The target is the S4 domain-containing protein YaaA from Bacillota.

Target sequence: MKVTITTEFITLGQFLKHADLVATGGQVKPFLESNTVLVNNQPTVQRGKKLYPGDSISIRGKMYLLVKR

Starting nanobody, numbered sequentially rather than by an antibody scheme: EVQLVESGGGVVQPGGSLRLSCAASGFAIRRYYLYWYRQAAGIERELIASISLAGTTEYVDSVKGRFTISRDNSENTMYLQMNSLRAEDTGLYYCTALREGESGGPNGEAYEYWGQGTLVTVSS

Co-folded model of the target and the binder:
């Protein structure tokens, strides 16, 4: 599944909101504590992790590809 | 001098069981998310199991119902109980520990440690 951004990067927290996996920023930490997130096959628990075009994000067995418009 | 040391790998027949251990030194695992990865020959390593700070577990479909991840914070050790082993489970098994970093730098850096791996061979 492609996720399109118009900036140079977004943070993992912004990605979770953008992909409708959380509704608010306050839900990001509980989400990361309950759901394994992989960025390019590496586990990530930091909401401030920068995600760039070309990164693959895996959550709940679903794969997201970050692309730039 | 932080270390994660995997143990418990070996050769086992299909249908057999093994219990892997991941012993930590130089830090307390209670503050860490813990994961098992495996790598079969010619394939990128894959996440197979995870356990959160609160003990919430997740598994990939290929091992669900057969493998159990657990943690014992008092012994500073994580485990992977592997039952009903299949030839496709053959590979090098790594543990990893991850904690959110305390500084809010641009990358949201985390503390991340990896073990050397323990070999599991399932053959008839």

All structures and outcomes here are computed, so every statement about binding is a prediction from a modelled interface, not a measurement.

## Candidate 1

What happens when the binder takes Tyr33→Phe in CDR1 and Gly108→Phe in CDR3?

Result: Predicted affinity is about the same, and the starting design remains the incumbent. Neither design can be placed reliably on the target, so there are no contacts to interpret.

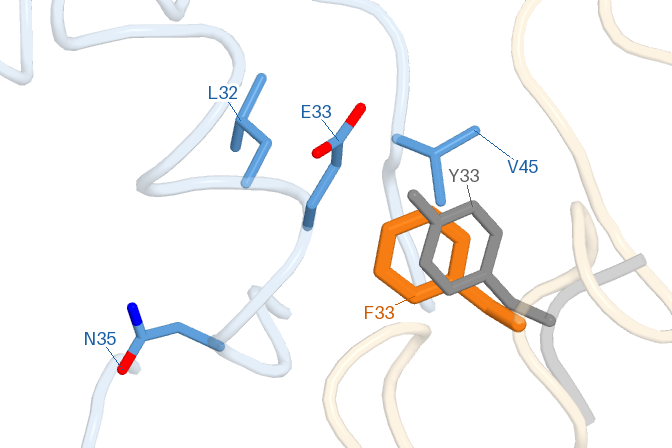
Tyr33→Phe near target Leu32, Glu33, Asn35 and Val45, with the old side chain gray, the new one orange and target residues blue. Throughout, dashed lines are the polar contacts of just the one model drawn; the text counts only contacts that most of the models share.

## Candidate 2

How does the binder fare with Thr56→Asn in CDR2 and Pro106→Asp in CDR3?

Result: It is far more likely to bind, by the model, and becomes the incumbent. A definite binding mode now appears. Asn56 hydrogen-bonds to the backbone of target Ser34, while Asp106 forms a salt bridge with target Lys50, something proline cannot do. Either substitution could help anchor its loop, and their contributions cannot be separated.

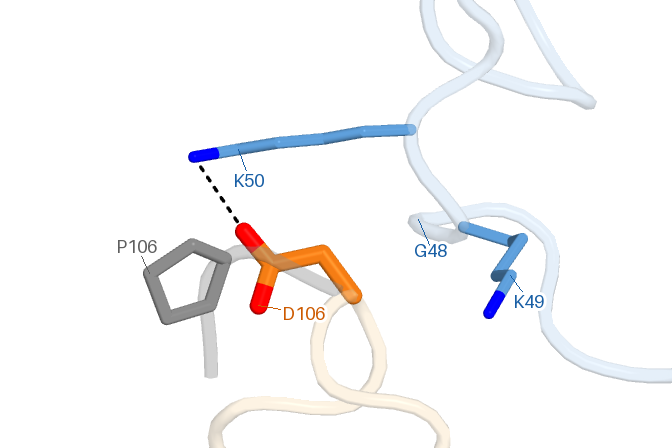
Pro106→Asp beside target Gly48, Lys49 and Lys50.

## Candidate 3

What does Ser52→Ile, a hydrophobic substitution in CDR2, do?

Result: The predicted effect is neutral, and the incumbent stays. Ser52 hydrogen-bonds to the backbone of target Glu33 and rests against Ser34. Isoleucine gives up that bond but lies along target Glu33, Ser34 and Asn35. Other contacts shift too, and the added packing may offset the lost bonding.

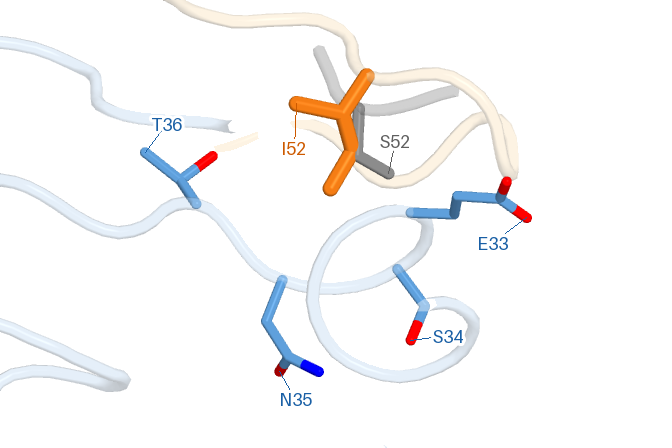
Ser52→Ile beside target Glu33 through Thr36.

## Candidate 4

Where does Tyr33→His in CDR1 leave the binder?

Result: Predicted affinity hardly moves, so tyrosine is kept. Tyr33 contacts target Leu32, Glu33 and Val45, bonding to the backbone of Leu32 and Glu33. Histidine retains the Leu32 bond and the packing with Glu33 and Val45, suggesting that another ring able to donate a hydrogen bond can do much the same job.

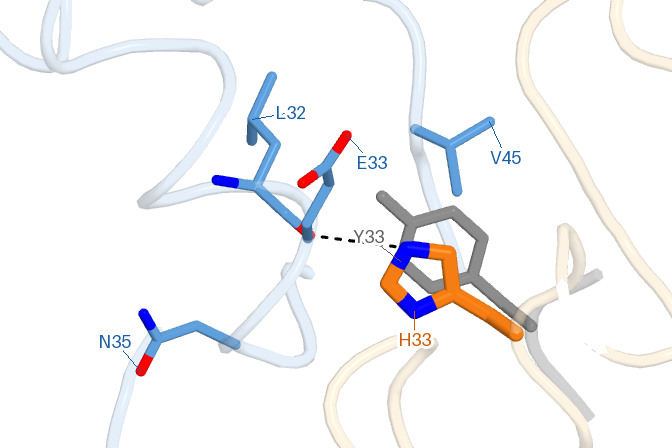
Tyr33→His among target Leu32, Glu33, Asn35 and Val45.

## Candidate 5

Ser50→Gln lengthens a polar side chain in CDR2. What follows?

Result: The candidate is expected to be a much weaker binder and is set aside. Ser50 sits against target Thr36 and hydrogen-bonds to it, whereas glutamine leaves the model without a dependable complex. The longer side chain probably lacks room here.

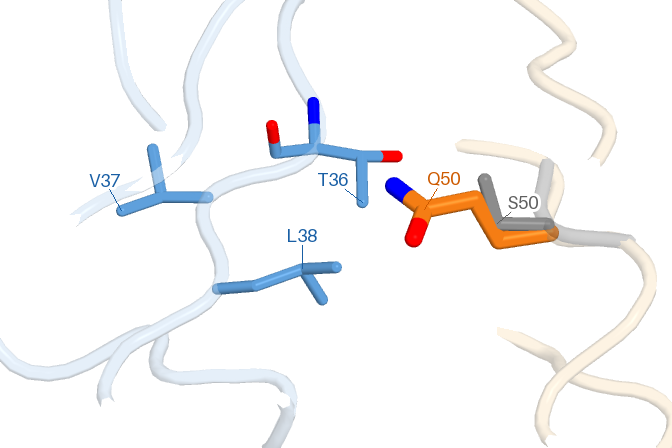
Ser50→Gln laid onto the incumbent's pose, near target Thr36, Val37 and Leu38.

## Candidate 6

What comes of enlarging two CDR3 residues with Gly105→Asn and Ala110→Ile?

Result: Predicted affinity is much higher, and both substitutions enter the incumbent. Ala110 only grazes target Val45 and Gln46, while isoleucine reaches far enough to pack against Gln46. Gly105 brushes target Lys49, and Asn105 has no consistent partner. Nearby, binder Asp106 and Asn107 gain packing with target Arg47 and Gln46, respectively, so the loop appears better seated.

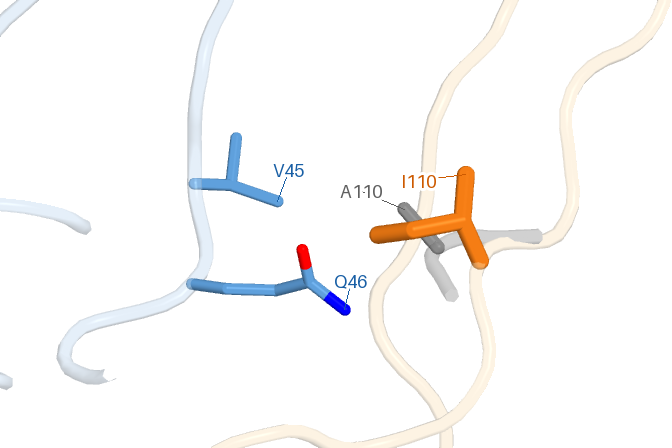
Ala110→Ile beside target Val45 and Gln46.

## Candidate 7

How does CDR2 respond to Ser50→Phe together with Ser52→Asp?

Result: The predicted effect is strongly negative, and neither is kept. In the incumbent, Ser50 bonds to target Thr36, and Ser52 to the backbone of target Glu33 and Ser34. The candidate has no trustworthy placement. Phenylalanine may crowd the site, and aspartate may face backbone oxygens unfavorably, but neither cause is isolated.

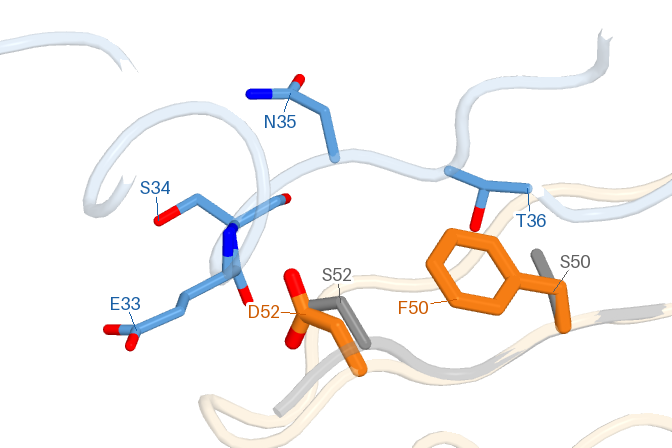
Ser50→Phe and Ser52→Asp laid onto the incumbent's pose, near target Glu33 through Thr36.

## Candidate 8

Further along CDR2, what is the effect of Asn56→Met with Glu58→Thr?

Result: By the model, binding is far less likely, so the incumbent holds. Asn56 bonds to the backbone of target Ser34, and Glu58 to that of target Thr36, against which it also packs. Both replacements make only glancing contact. Losing these polar attachments plausibly loosens the loop.

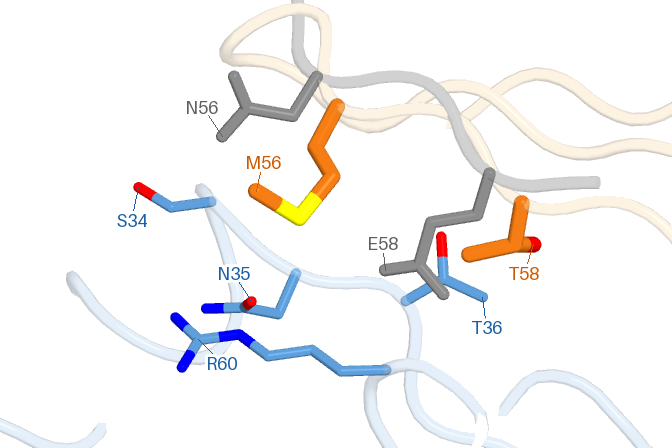
Asn56→Met and Glu58→Thr near target Ser34, Asn35, Thr36 and Arg60.

## Candidate 9

Suppose CDR1 takes Tyr33→Asn and CDR3 takes Leu98→Arg. Which way does the prediction go?

Result: Predicted affinity is much lower, and the pair is dropped. Tyr33 and Leu98 both cover target Val45, and with their replacements no convincing complex emerges. A short amide and a charged side chain are probably poor partners for that hydrophobic spot.

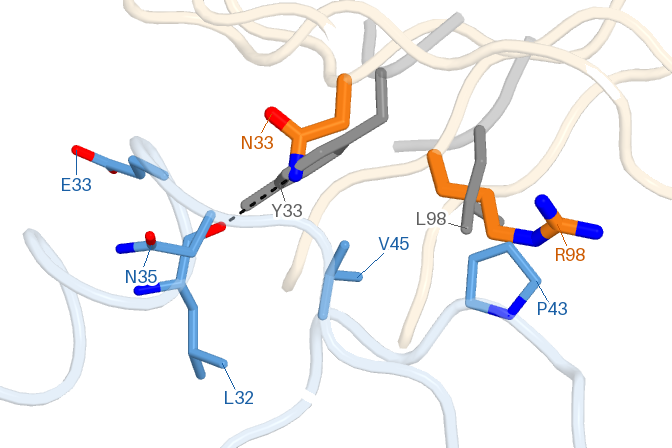
Tyr33→Asn and Leu98→Arg with target Leu32, Glu33, Asn35, Pro43 and Val45.

## Candidate 10

What does Tyr33→Phe in CDR1 do alone, in the present incumbent?

Result: A much weaker binder is expected, so tyrosine stays. Without the hydroxyl, the bond to the backbone of target Leu32 disappears, and the ring exchanges target Val45 for Asn35 and Thr36. Binder Ser52, Ala54 and Glu58 also lose hydrogen bonds. The hydroxyl seems to position both the ring and neighboring CDR2. In candidate 1, there may have been no settled interface to disturb.

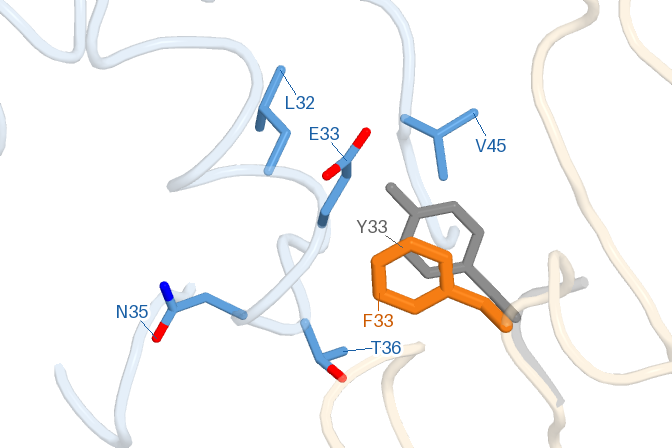
Tyr33→Phe among target Leu32, Glu33, Asn35, Thr36 and Val45.

## Candidate 11

Glu58→Tyr puts an aromatic ring in CDR2. How does it compare?

Result: The predicted effect is negative, and glutamate is retained. Tyrosine keeps contact with target Thr36 and reaches Leu38, but forfeits the bond to the Thr36 backbone. Binder Ser50 and Asp106 lose contacts as well, and the extra packing apparently cannot compensate.

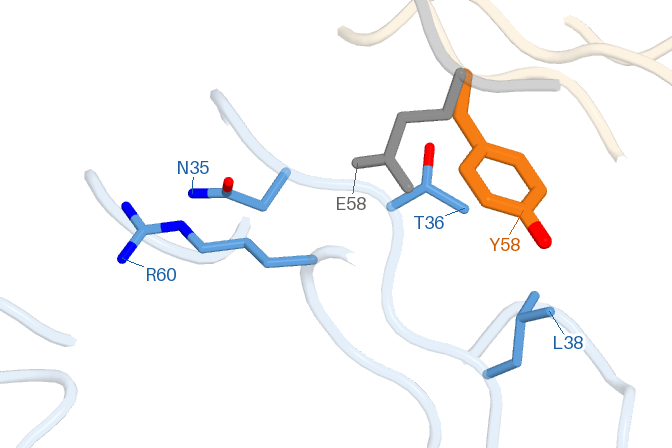
Glu58→Tyr near target Asn35, Thr36, Leu38 and Arg60.

## Candidate 12

What about the adjacent CDR3 substitutions Asn107→Thr and Gly108→His?

Result: This candidate is much less likely to bind, by the model, and is not adopted. Asn107 lies against target Gln46 and Gly48 and bonds to the backbone of Gly48 and Lys49; threonine merely skims Gln46. His108 preserves glycine's backbone bond to target Gln46. That points toward position 107 as the cause, although it is not changed alone.

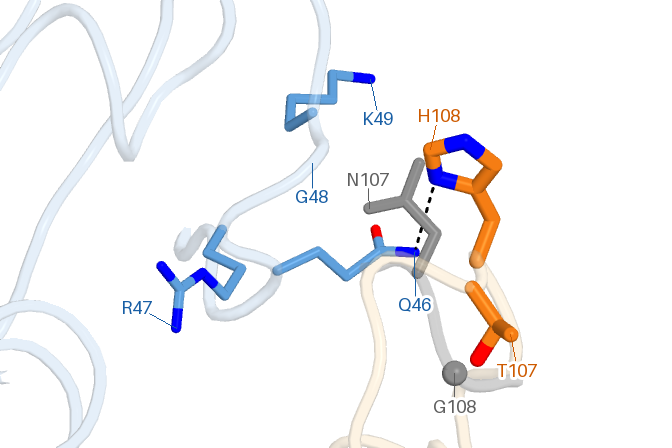
Asn107→Thr and Gly108→His beside target Gln46 through Lys49.

## Candidate 13

Asn105→Gly restores a starting residue in CDR3. What should we expect?

Result: Predicted affinity is essentially unchanged, and the incumbent keeps Asn105. Neither residue holds a lasting contact with the target. Because this candidate retains Ile110, it implies that Ala110→Ile accounts for the large gain in candidate 6.

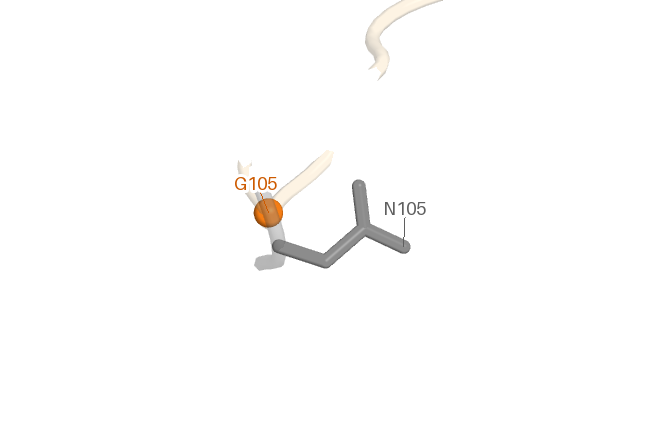
Asn105→Gly, with no target residue close enough to be drawn.

## Candidate 14

How does a larger ring, Tyr33→Trp, fare in CDR1?

Result: Predicted affinity is lower, and the incumbent stands. Tryptophan keeps tyrosine's packing partners and its bond to target Leu32, adding a bond to the backbone of target Asn35. However, binder Glu58 lets go of target Thr36, and binder Asn107 of target Gln46. The extra bulk may cost more elsewhere than it gains locally.

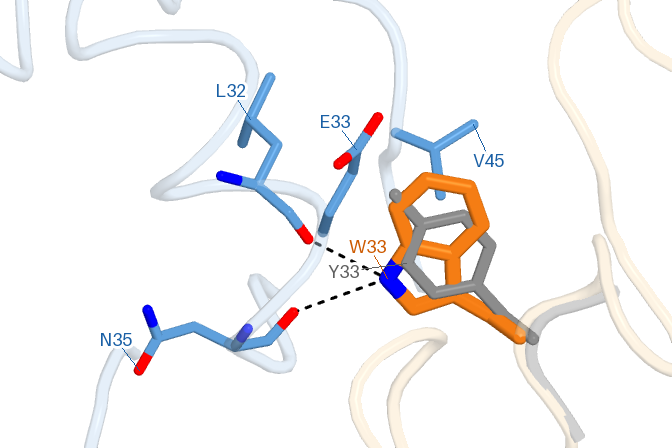
Tyr33→Trp among target Leu32, Glu33, Asn35 and Val45.

## Candidate 15

And if Tyr33→Trp comes with Asp106→Gln in CDR3?

Result: This too is expected to be a weaker binder than the incumbent, which stays. Tryptophan behaves as before, and binder Glu58 again loses target Thr36. Asp106 leans on target Arg47 and bonds backbone to backbone with Gly48, whereas glutamine finds no stable contact. The decline resembles that with tryptophan alone, so any added cost of glutamine is unclear.

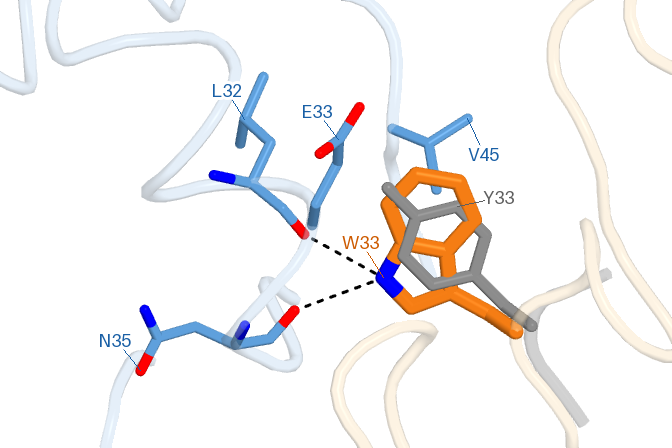
This candidate's Tyr33→Trp, with target Leu32, Glu33, Asn35 and Val45.

## Candidate 16

What happens with Ser52→His in CDR2 and Asn107→Gln in CDR3?

Result: The predicted effect is sharply negative, and neither carries forward. Ser52 bonds to the target backbone at Glu33 and Ser34, and Asn107 does so at Gly48 and Lys49. With both enlarged, the model cannot settle on a binding mode. These close approaches may be disrupted, though either substitution could be responsible.

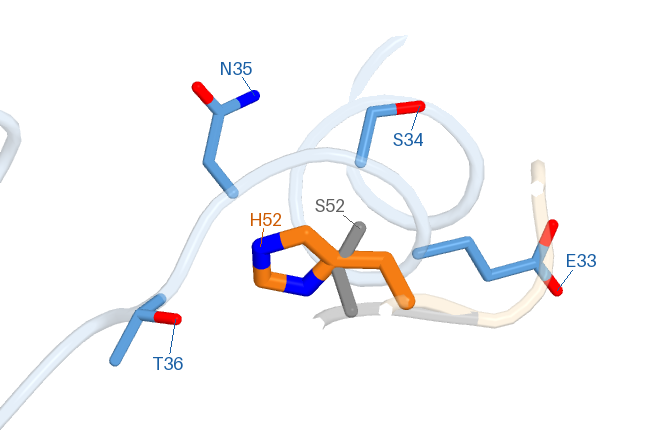
Ser52→His near target Glu33 through Thr36.

## Candidate 17

Leu98→Tyr and Ile110→Thr each bring a hydroxyl into CDR3. With what consequence?

Result: Binding becomes far less likely, by the model, leaving the incumbent in place. Leu98 packs against target Val45 and Ile110 against target Gln46, but the candidate's position on the target is uncertain. Aliphatic side chains may fit this patch better than a bulky ring and a small polar group.

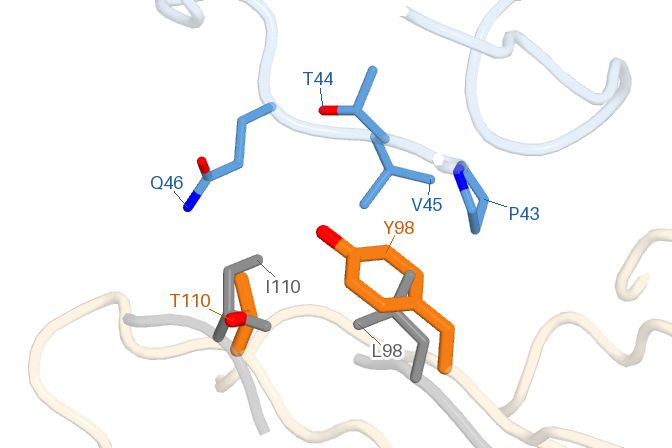
Leu98→Tyr and Ile110→Thr near target Pro43 through Gln46.

## Candidate 18

Ser52→Ala removes a hydroxyl from CDR2. What does the model make of it?

Result: Predicted affinity is higher, and this candidate becomes the incumbent. Alanine surrenders serine's bonds to the backbone of target Glu33 and Ser34, and nestles against Ser34 and Asn35. Binder Asn56 also trades its bond to target Ser34 for packing. Since isoleucine is tolerated in candidate 3, the hydroxyl seems dispensable, and a compact nonpolar group may fit best.

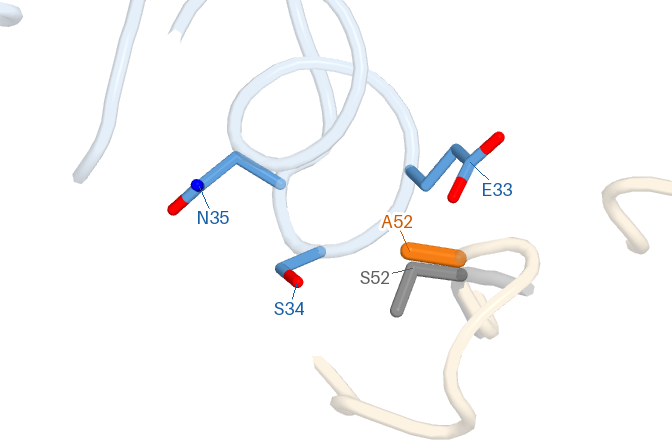
Ser52→Ala beside target Glu33, Ser34 and Asn35.

## Candidate 19

What do Tyr35→Thr in CDR1 and Ser50→Thr in CDR2 do together?

Result: The candidate is expected to be a far weaker binder, and the incumbent remains. Binder Tyr35 rests on target Pro43, which threonine scarcely reaches. Thr50 still touches target Thr36 but lacks serine's hydrogen bond, and binder Glu58 loses Thr36 as well. Lost reach and added branching may both contribute.

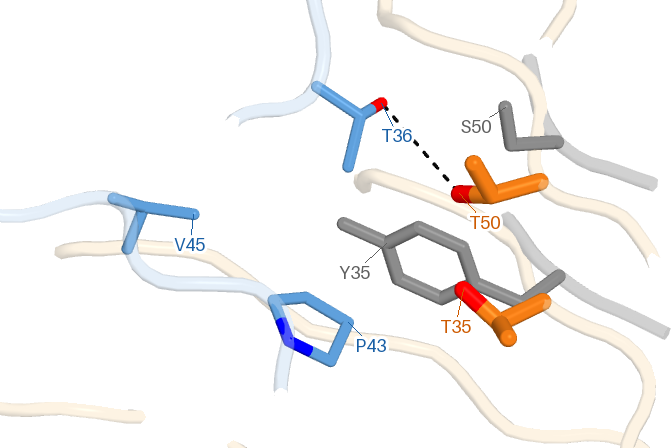
Tyr35→Thr and Ser50→Thr near target Thr36, Pro43 and Val45.

## The design and its target

The overall best is candidate 18, which carries Ser52→Ala, Thr56→Asn, Gly105→Asn, Pro106→Asp and Ala110→Ile. Its predicted affinity is much higher than that of the start, and its interface is modelled with confidence.

Final sequence: EVQLVESGGGVVQPGGSLRLSCAASGFAIRRYYLYWYRQAAGIERELIASIALAGNTEYVDSVKGRFTISRDNSENTMYLQMNSLRAEDTGLYYCTALREGESGNDNGEIYEYWGQGTLVTVSS

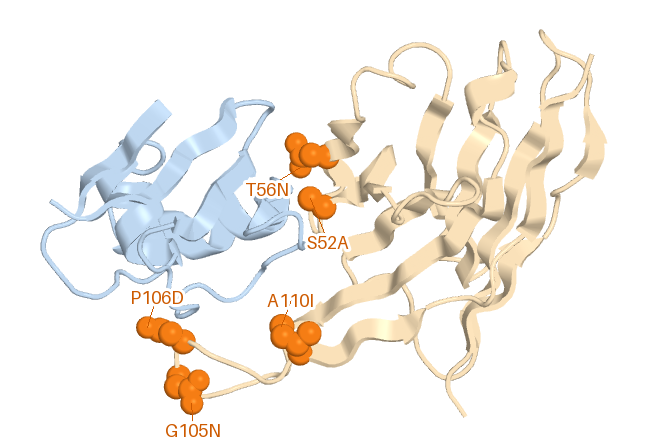
The whole final complex, with the target pale blue, the binder pale orange and side chains that differ from the start as orange spheres.

What, then, does this target want from a binder? Along target Leu32 to Thr36, the predictions favor close fit and hydrogen bonds, mostly to backbone. Binder position 33 suits a moderately sized ring with a hydrogen-bond donor, tyrosine or histidine. CDR2 does best with small residues, Ser50 and Ala52, and polar ones, Asn56 and Glu58, while the backbone of Leu53 and Ala54 bonds to target Glu33.

Around target Pro43, Val45 and Gln46, the predictions favor packing from aromatic Tyr35 and aliphatic Leu47, Leu98 and Ile110. The binder's acidic Glu100 and Asp106 pair with target Lys29 and Arg47, and the short amide of Asn107 meets the target backbone at Gly48 and Lys49. Position 105 accepts glycine or asparagine.

The predictions argue against phenylalanine or tryptophan at binder position 33, a long side chain at 50 and tyrosine at 58. Less directly, from paired substitutions, they also discourage replacing Tyr35, Leu98 or Asn107.